# Designing a Minibinder Against the Bacterial RNA Polymerase Omega Subunit

The omega subunit of bacterial DNA-directed RNA polymerase presents a mixed surface. One helix offers a nonpolar patch flanked by basic side chains, and a neighboring strand has an exposed edge that alternates between acidic and greasy residues. A binder must bury the patch, pair with the strand, and match charges on both sides. Every structure and every binding outcome described here is a computed prediction; nothing has been measured at the bench.

Target sequence, possibly a single domain: MRLEKIAAKALENVGFDRYLLSIAVAKRANELATGKEPLVEVDVKKYKYTDIALMEIAEGKLKIEVEKES

Starting 84-residue minibinder: MTVRVRYRRKYKRLLYRVVKLLKKGKDPESVIAKVLKEFPDDPDALNFLYALRHMLADQGNEEIAEKAEKVIDKLIKKIKKKAQ

Backbone model:
């Protein structure tokens, strides 16, 4: 699976907002680093957590919600 | 599954400003360290650093990304070492 095509699909799935994609990938990658299970079948030794997060978004396994400020 | 994110326009503006300065050849350590002073807590600073790292990799300039990633990784380690 080519990473550039995955990144393009993930970007599309967040409405082409690169900043939103970047902060979502960052937060999900941190969740994976703390031990949460990937939502996709990947070799975790082969891919960075940020790449796995991109795959999860590209495959539609993750939805991104913006928190309201209170 | 849902990931919830804090979307703040001021942090978005800072991130794009840092990317622009780095593309102009400004020193990553100076630029990033200066901008980190704008963040009130370590979670926001870490999220910014990770988001910056991702955005630089996505922009396709390998030389800029490599230099900036070294600085970003150093700063992430420093913040995490401080947190217990």
């Amino acid at each position: 699976m080519r990473l550039e095509k995955i990144a393009a699909k993930a970007l599309e799935n967040v409405g082409f907002d690169r900043y939103l994609l970047s902060i979502a990938v960052a937060k999900r990658a941190n969740e994976l680093a703390t031990g949460k299970e990937p939502l996709v079948e990947v070799d975790v030794k082969k891919y960075k957590y940020t790449d796995i997060a991109l795959m999860e978004i590209a495959e539609g396994k993750l939805k991104i919600e913006v928190e309201k400020e209170s | 599954m849902t990931v919830r994110v804090r979307y703040r326009r001021k942090y978005k503006r800072l991130l794009y400003r840092v990317v622009k300065l780095l593309k102009k050849g400004k020193d990553p350590e100076s630029v990033i360290a200066k901008v980190l002073k704008e963040f009130p807590d370590d979670p926001d600073a870490l999220n910014f650093l990770y988001a910056l790292r991702h955005m630089l990799a996505d922009q396709g300039n390998e030389e800029i990304a490599e230099k900036a990633e070294k600085v970003i990784d150093k700063l992430i380690k420093k913040i995490k070492k401080k947190a217990q």

In the starting design, binder strand 1 pairs with target residues Lys61 to Glu67 through backbone hydrogen bonds. Binder helices 1 and 3 cover the target helix that carries Arg18, Tyr19, Ser22, Ile23 and Ala26. Each step below is compared with the running best, which is at first this starting design.

## Step 1: Met1 to Ile and His54 to Gln

Binder Met1 lies against the target's Arg28, Leu39 and Leu62, and its backbone bonds with Lys61 and Lys63. His54, on helix 3, touches Ser22 and Val25. The two mutations together are predicted to leave affinity about intact, and the running best stays as it was. Ile1 keeps Leu39, Leu62 and the Lys63 backbone bond but gives up Arg28 and Lys61, while Gln54 keeps only Ser22. These small losses have no clear predicted cost.

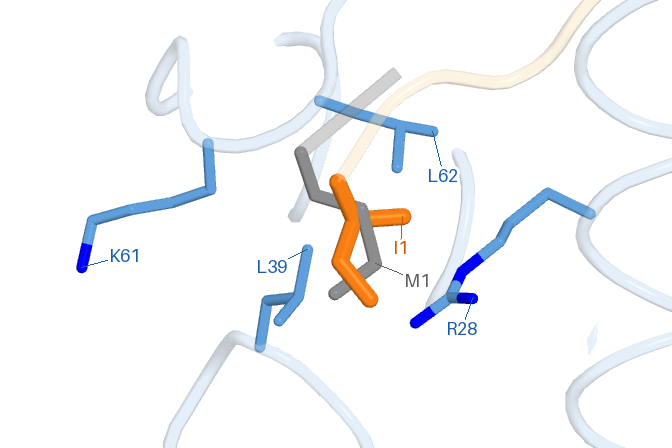
Met1 to Ile near target residues Arg28, Leu39, Lys61 and Leu62, with the old side chain gray, the new one orange and the target blue. These views use one predicted model apiece and draw its polar contacts as dashes; some don't hold up in repeat predictions, and the text doesn't count them.

## Step 2: Tyr7 to Trp and Tyr50 to Val

Tyr7 hydrogen-bonds to the target's Asp17 and lies among Tyr19, Leu20, Ile23 and Val66. Tyr50, on helix 3, rests on Ala26. The predicted effect of this pair on binding is strongly detrimental, and the running best is kept. The model finds no trustworthy placement for the altered complex, so no new contacts can be read. Trp is bulkier than Tyr and may fit this crowded spot poorly, but the two mutations cannot be separated.

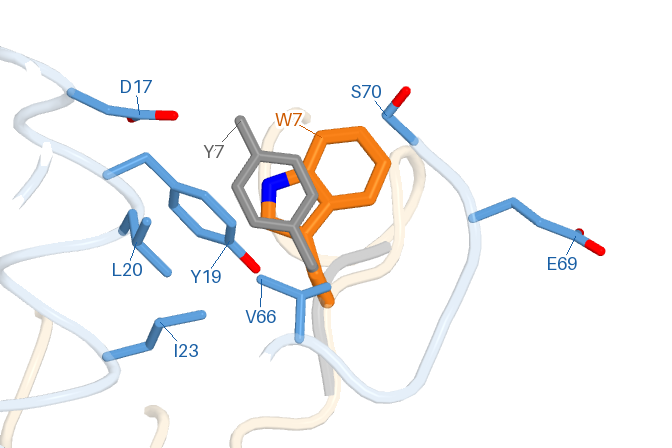
Tyr7 to Trp, with target residues Asp17, Tyr19, Leu20, Ile23 and Val66 among those drawn.

## Step 3: Arg4 to His and Lys12 to Ile

Arg4, on strand 1, forms a salt bridge with the target's Glu65, touches Glu67, and bonds to Lys27 through its backbone. Lys12, on helix 1, leans on Tyr19. This double mutation is likely a setback, by the prediction, and is not carried forward. Again the modelled complex has no dependable arrangement. A plausible factor is charge: His is mostly neutral near physiological pH and would answer the two glutamates more weakly than Arg. The contribution of Ile12 is unknown.

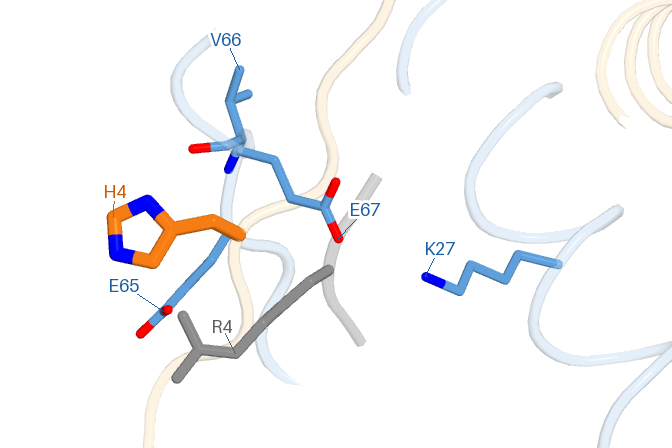
Arg4 to His, laid onto the earlier design's pose, near target residues Lys27, Glu65, Val66 and Glu67.

## Step 4: Val5 to Ile and Met55 to Phe

Val5 sits mid-strand, against the target's Ile23, Ala24, Lys27 and Val66, with backbone bonds to Glu65 and Glu67. Met55, on helix 3, touches Arg18. According to the prediction, the pair makes the binder worse at holding the target, so the running best is unchanged. No reliable pose emerges, and the contacts therefore offer no explanation. Both new side chains are nonpolar, like those they replace, so polarity alone does not account for the result.

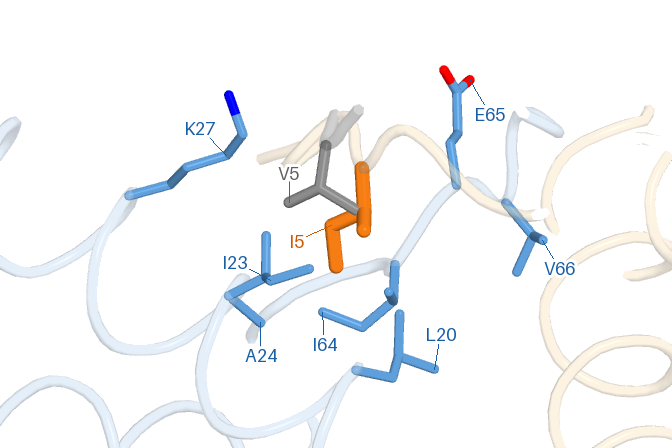
Val5 to Ile near target residues Leu20, Ile23, Ala24, Lys27, Ile64, Glu65 and Val66.

## Step 5: His54 to Phe

His54 still touches the target's Ser22 and Val25, as in the starting design. Applied to the running best, Phe54 is predicted to favor binding, and it is carried forward. The new ring reaches Leu21 and Leu54 while keeping Ser22 and Val25. Elsewhere, Tyr50 gains Asn30 and Arg4 loses its packing against Glu65. The likely reason is that a larger, fully nonpolar aromatic ring suits the leucines and valine here better than the polar His.

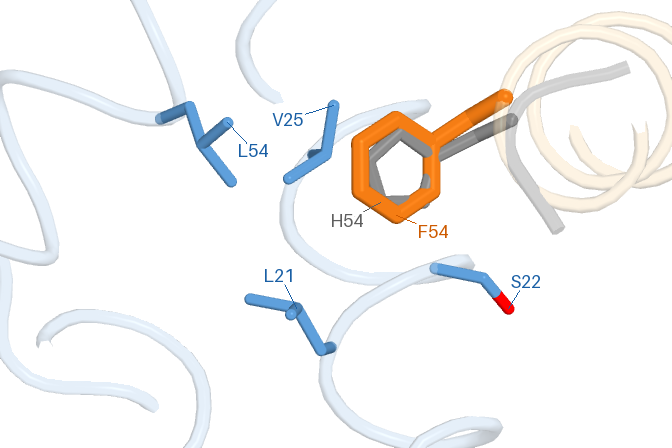
His54 to Phe near target residues Leu21, Ser22, Val25 and Leu54.

## Step 6: Val5 to Leu, Arg6 to Tyr and Asp58 to Glu

Val5 now contacts Ile23, Ala24 and Val66 of the target, with its backbone bonds to Glu65 and Glu67 intact. Arg6 pairs with Glu67, and Asp58 on helix 3 pairs with Arg18. With all three mutations in place, the target is predicted to be engaged worse than by the running best, which therefore stands. Leu5 trades Val66 for Lys27 and Ile64, Glu58 preserves its salt bridge, and Tyr6 merely touches Glu67. The lost Arg6 charge pair may contribute, though the triple change isolates no culprit.

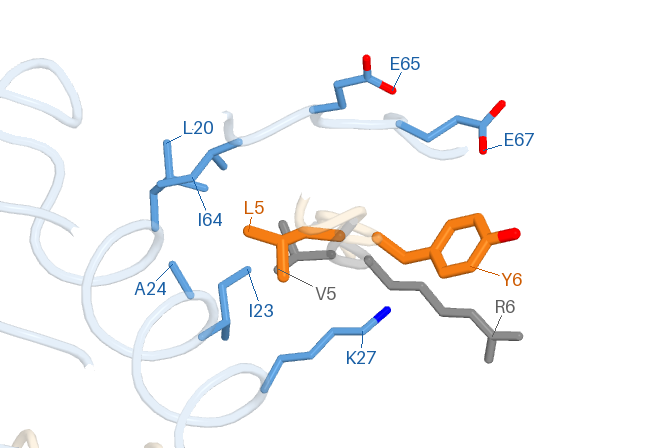
Val5 to Leu and Arg6 to Tyr, with target residues Ile23, Ala24, Ile64, Glu65 and Glu67 among those drawn.

## Step 7: Met1 to Ser and Arg8 to Tyr

Met1 keeps the contacts it has in the starting design: Arg28, Leu39 and Leu62, plus backbone bonds to Lys61 and Lys63. Arg8, at the start of helix 1, touches the target's Glu69. This pair is predicted to enhance affinity and becomes part of the running best. Ser1 retains only Leu39 and the Lys63 backbone bond. Tyr8, by contrast, hydrogen-bonds to Asp17 and settles against Leu20, Ile23 and Val66, and Tyr16 regains Tyr19. The gain plausibly comes from Tyr8, whose ring and hydroxyl suit a nonpolar pocket with an acid beside it, but the pair was tested only together.

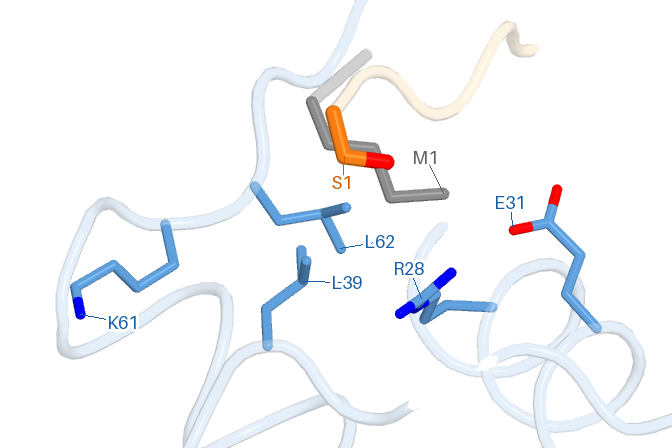
Met1 to Ser, with target residues Arg28, Leu39, Lys61 and Leu62 among those drawn.

## Step 8: Val5 to Ala

Val5 now lies against the target's Leu20, Ile23 and Ala24, and its backbone bonds with Glu65 and Glu67. The predicted effect of this single mutation on binding is detrimental, and Val5 is retained. Ala5 keeps just the Glu65 backbone bond. Val3 picks up Ala24, but Ser1 loses Leu39 and Arg6 loses its salt bridge with Glu67. The simplest inference is that a methyl group is too small to cover the nonpolar patch.

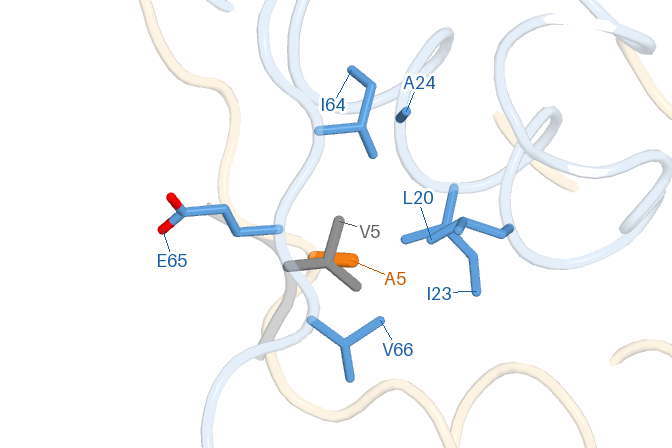
Val5 to Ala near target residues Leu20, Ile23, Ala24, Ile64, Glu65 and Val66.

## Step 9: Val3 to Ile and Arg6 to Glu

Val3, on strand 1, contacts Lys27, Arg28, Leu62 and Ile64 of the target and pairs through its backbone with Lys63 and Glu65. Arg6 forms a salt bridge with Glu67. This double mutation is likely close to a wash, by the prediction, and the running best does not change. Ile3 swaps Ile64 for Ala24 and keeps its backbone bonds. Glu6 faces a like charge at Glu67, yet Arg4 takes up a salt bridge with that same residue, which may offset the loss.

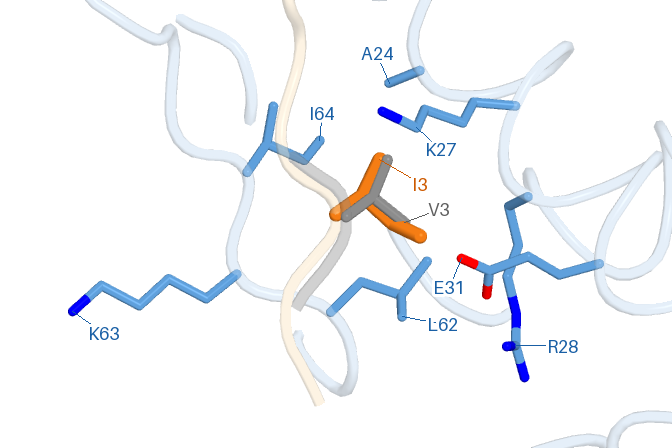
Val3 to Ile, with target residues Ala24, Lys27, Arg28, Leu62 and Ile64 among those drawn.

## Step 10: Tyr50 to Leu

Tyr50 rests on the target's Ala26, its only listed contact at this stage. According to the prediction, Leu50 makes the binder better at holding the target, and it is carried forward. The contact with Ala26 is unchanged, so the contacts alone do not explain the gain. A compact, fully nonpolar side chain may simply suit the small Ala26 better than a phenol.

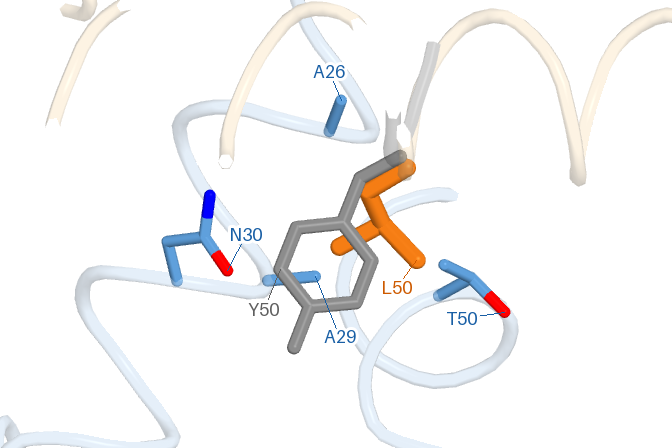
Tyr50 to Leu near target residues Ala26, Ala29, Asn30 and Thr50.

## Step 11: Ala51 to Gln and Phe54 to His

Ala51, on helix 3, touches the target's Ser22 and Ile23. Phe54 covers Leu21, Ser22, Val25 and Leu54. Applied to the running best, this pair is predicted to disfavor binding by a wide margin, and it is dropped. No dependable pose remains to inspect. Both mutations bring polar groups to a largely nonpolar part of the interface, a reasonable but unproven cause.

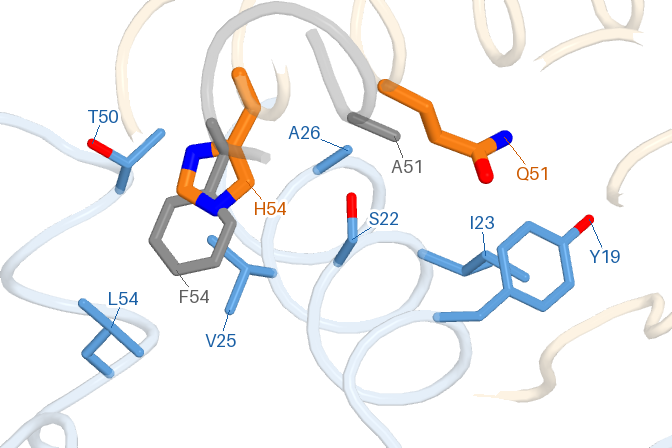
Phe54 to His and Ala51 to Gln, with target residues Ser22, Ile23, Val25, Ala26 and Leu54 among those drawn.

## Step 12: Ser1 to Arg and Leu46 to Tyr

Ser1 touches the target's Leu39 and bonds to Lys63 through its backbone. Leu46, on helix 3, makes only marginal contact with Asn30. With both mutations in place, the target is predicted to be engaged far worse than by the running best, which is retained. Arg1 adds Leu62 but comes close to Arg28 and Lys36, and Tyr46 hydrogen-bonds to Asn30. Thr2 loses Lys63, and Tyr16 loses Tyr19. Repulsion between like charges at position 1 is a likely contributor, though Tyr46 may share the blame.

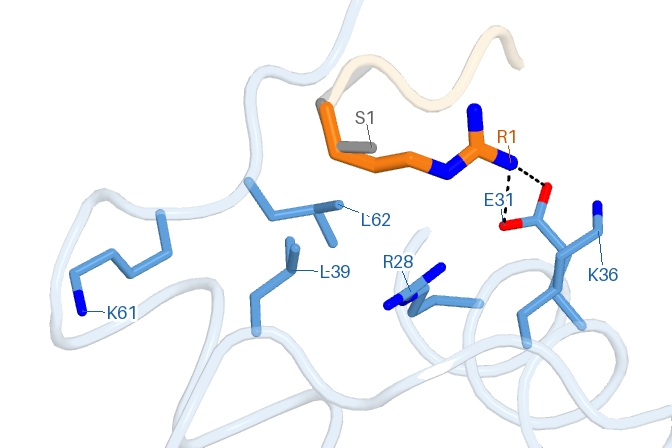
Ser1 to Arg, with target residues Arg28, Lys36, Leu39, Lys61 and Leu62 among those drawn.

## Step 13: Tyr8 to Gly

Tyr8 hydrogen-bonds to the target's Asp17 and contacts Tyr19, Leu20, Ile23 and Val66. This mutation is predicted to diminish affinity, so Tyr8 stays. Gly8 only grazes Glu69. Val5 gains Lys27, Tyr7 gains Ile23, and Arg6 shifts from Glu67 to Glu69, but these adjustments apparently do not compensate. Gly has no side chain with which to replace the lost ring contacts and hydrogen bond.

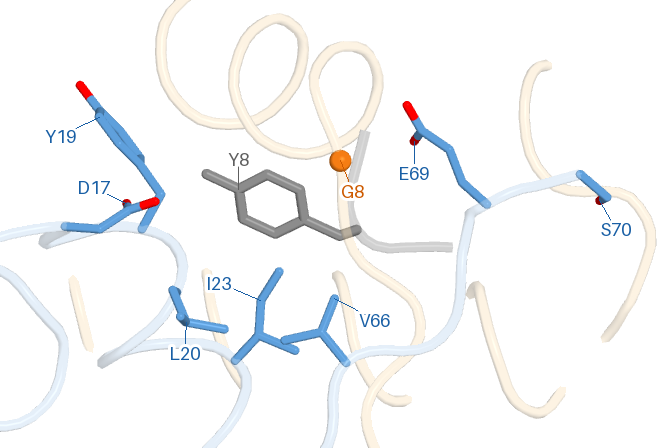
Tyr8 to Gly, with target residues Asp17, Tyr19, Leu20, Ile23 and Val66 among those drawn.

## Step 14: Leu46 to Arg

Leu46 sits at the edge of the interface, just within reach of the target's Asn30. The predicted effect of Arg46 on binding is detrimental, and Leu46 is kept. The new side chain has the same slight contact with Asn30, while Arg6 no longer touches Glu67. These contacts do not clearly explain the drop.

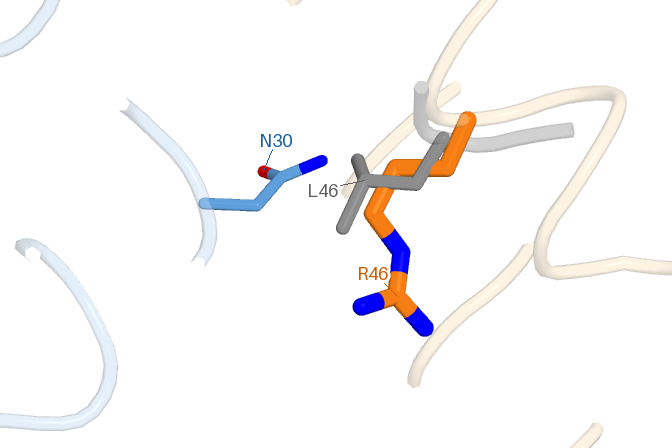
Leu46 to Arg near target residue Asn30.

## Step 15: Thr2 to Val and Val5 to Ile

Thr2 lies against the target's Lys63 and Glu65. Val5 contacts Leu20, Ile23 and Ala24, with backbone bonds to Glu65 and Glu67. The pair is likely almost neutral, by the prediction, and the running best is unchanged. Val2 keeps both of its neighbors. Ile5 loses Leu20 but keeps everything else, consistent with the close similarity of Val and Ile.

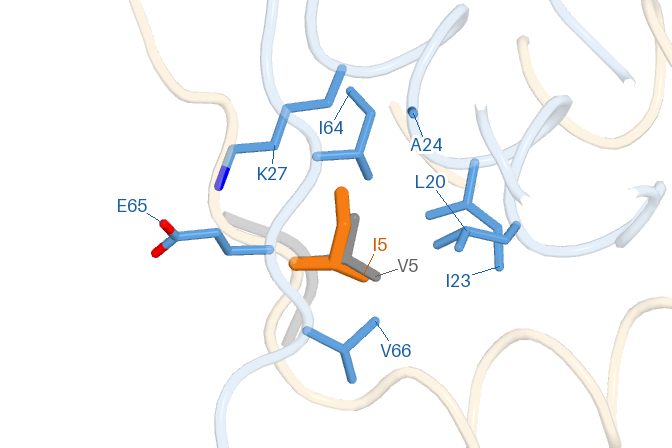
Val5 to Ile, paired with Thr2 to Val, near target residues Leu20, Ile23, Ala24, Lys27, Ile64, Glu65 and Val66.

## Step 16: Tyr11 to Met and Met55 to Phe

Tyr11, on helix 1, touches the target's Ile23. Met55 contacts Tyr19 and Ser22. According to the prediction, these mutations together make the binder better at holding the target, and both are carried forward. Met11 keeps Ile23, and Phe55 adds Arg18 to its two existing neighbors, while Ala51 loses Ser22. The broader aromatic contact may help, but Met11 could also contribute.

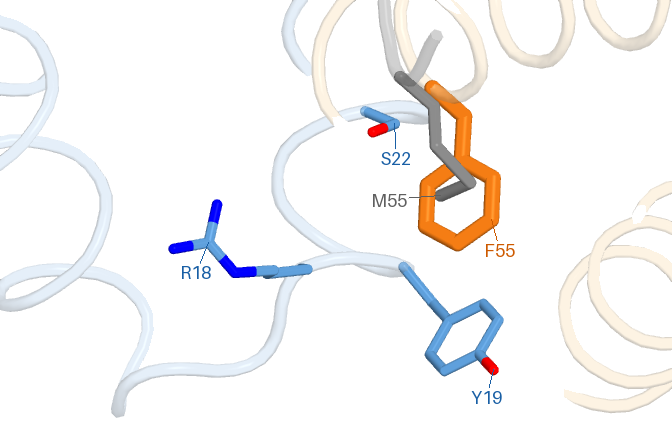
Met55 to Phe near target residues Arg18, Tyr19 and Ser22.

## Step 17: Val5 to Ile, Ser30 to Glu and Asn47 to Ile

Val5 has the same contacts as in Step 15. Ser30, on helix 2, has no steady contact with the target, and Asn47, on helix 3, only skims Ile23, Ala26 and Lys27. Applied to the running best, the three mutations are predicted to favor binding, and all are carried forward. Ile5 again gives up Leu20 and keeps the rest, and Glu30 remains without steady contact. Ile47 now lies firmly against Lys27 and Asn30. That added contact is the most visible change, but the credit cannot be assigned to it alone.

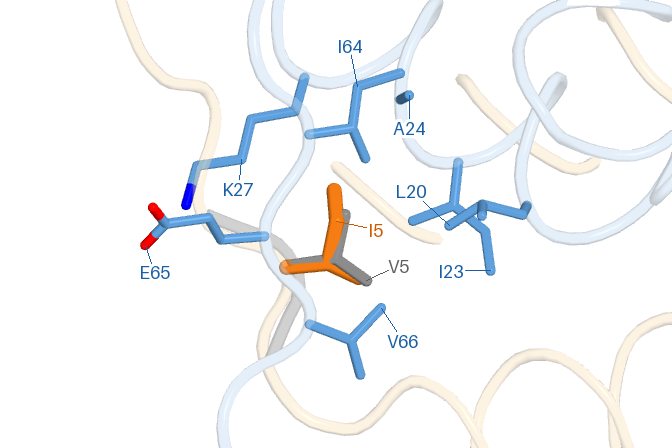
Val5 to Ile, made with Ser30 to Glu and Asn47 to Ile, near target residues Leu20, Ile23, Ala24, Lys27, Ile64, Glu65 and Val66.

## Step 18: Leu15 to Phe

Leu15, on helix 1, fits against the target's Tyr19 and Ile23. With Phe15 in place, the target is predicted to be engaged worse than by the running best, so Leu15 remains. Phe15 holds Tyr19 but loses Ile23. Tyr8 exchanges Ile23 for Tyr19, and Leu50 loses Ala26, although Arg6 gains a salt bridge with Glu67. The larger ring probably disturbs neighboring contacts with the nonpolar patch.

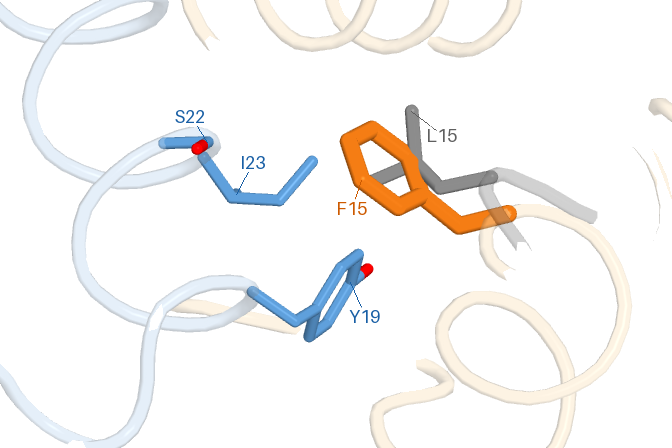
Leu15 to Phe near target residues Tyr19, Ser22 and Ile23.

## The Final Design

The design from Step 17 is the overall best, and it is predicted to bind far better than the starting design.

Final binder sequence: STVRIRYYRKMKRLLYRVVKLLKKGKDPEEVIAKVLKEFPDDPDALIFLLALRFFLADQGNEEIAEKAEKVIDKLIKKIKKKAQ

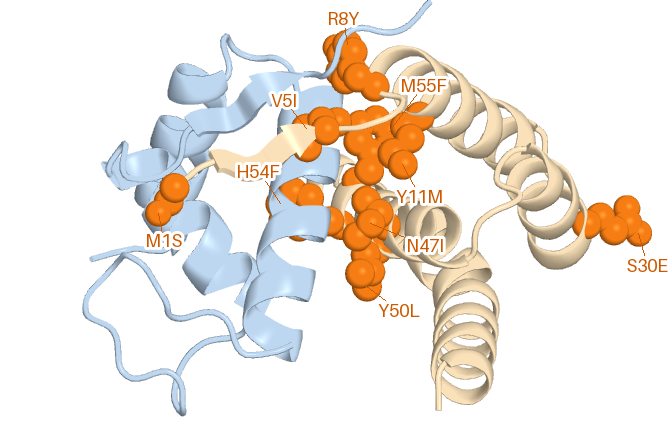
The whole final complex, with the target pale blue, the binder pale orange, and the side chains that differ from the start shown as orange spheres.

## What This Target Wants from a Binder

The predictions favor a nonpolar core on binder helix 3. Position 54 wants a large aromatic: Phe outperforms His when tested alone. Leu at 50 improves on Tyr, and Leu at 46 is preferred to Arg. Phe55 appears in both a losing and a winning combination, so its value seems to depend on context.

On helix 1, Tyr8 serves both Asp17 and the nonpolar patch, and removing its side chain is costly. Leu15 fits better than Phe. On strand 1, position 5 needs more bulk than Ala. Val and Ile both appear workable there, although Ile has mixed results in combinations and Leu was tried only within a losing triple.

Charge should complement the target. Arg4 faces Glu65 and Glu67, and Asp58 pairs with Arg18. Added positive charge near Arg28 and Lys36 looks risky, as do polar side chains at positions 51 and 54 together, though each warning rests partly on combined mutations.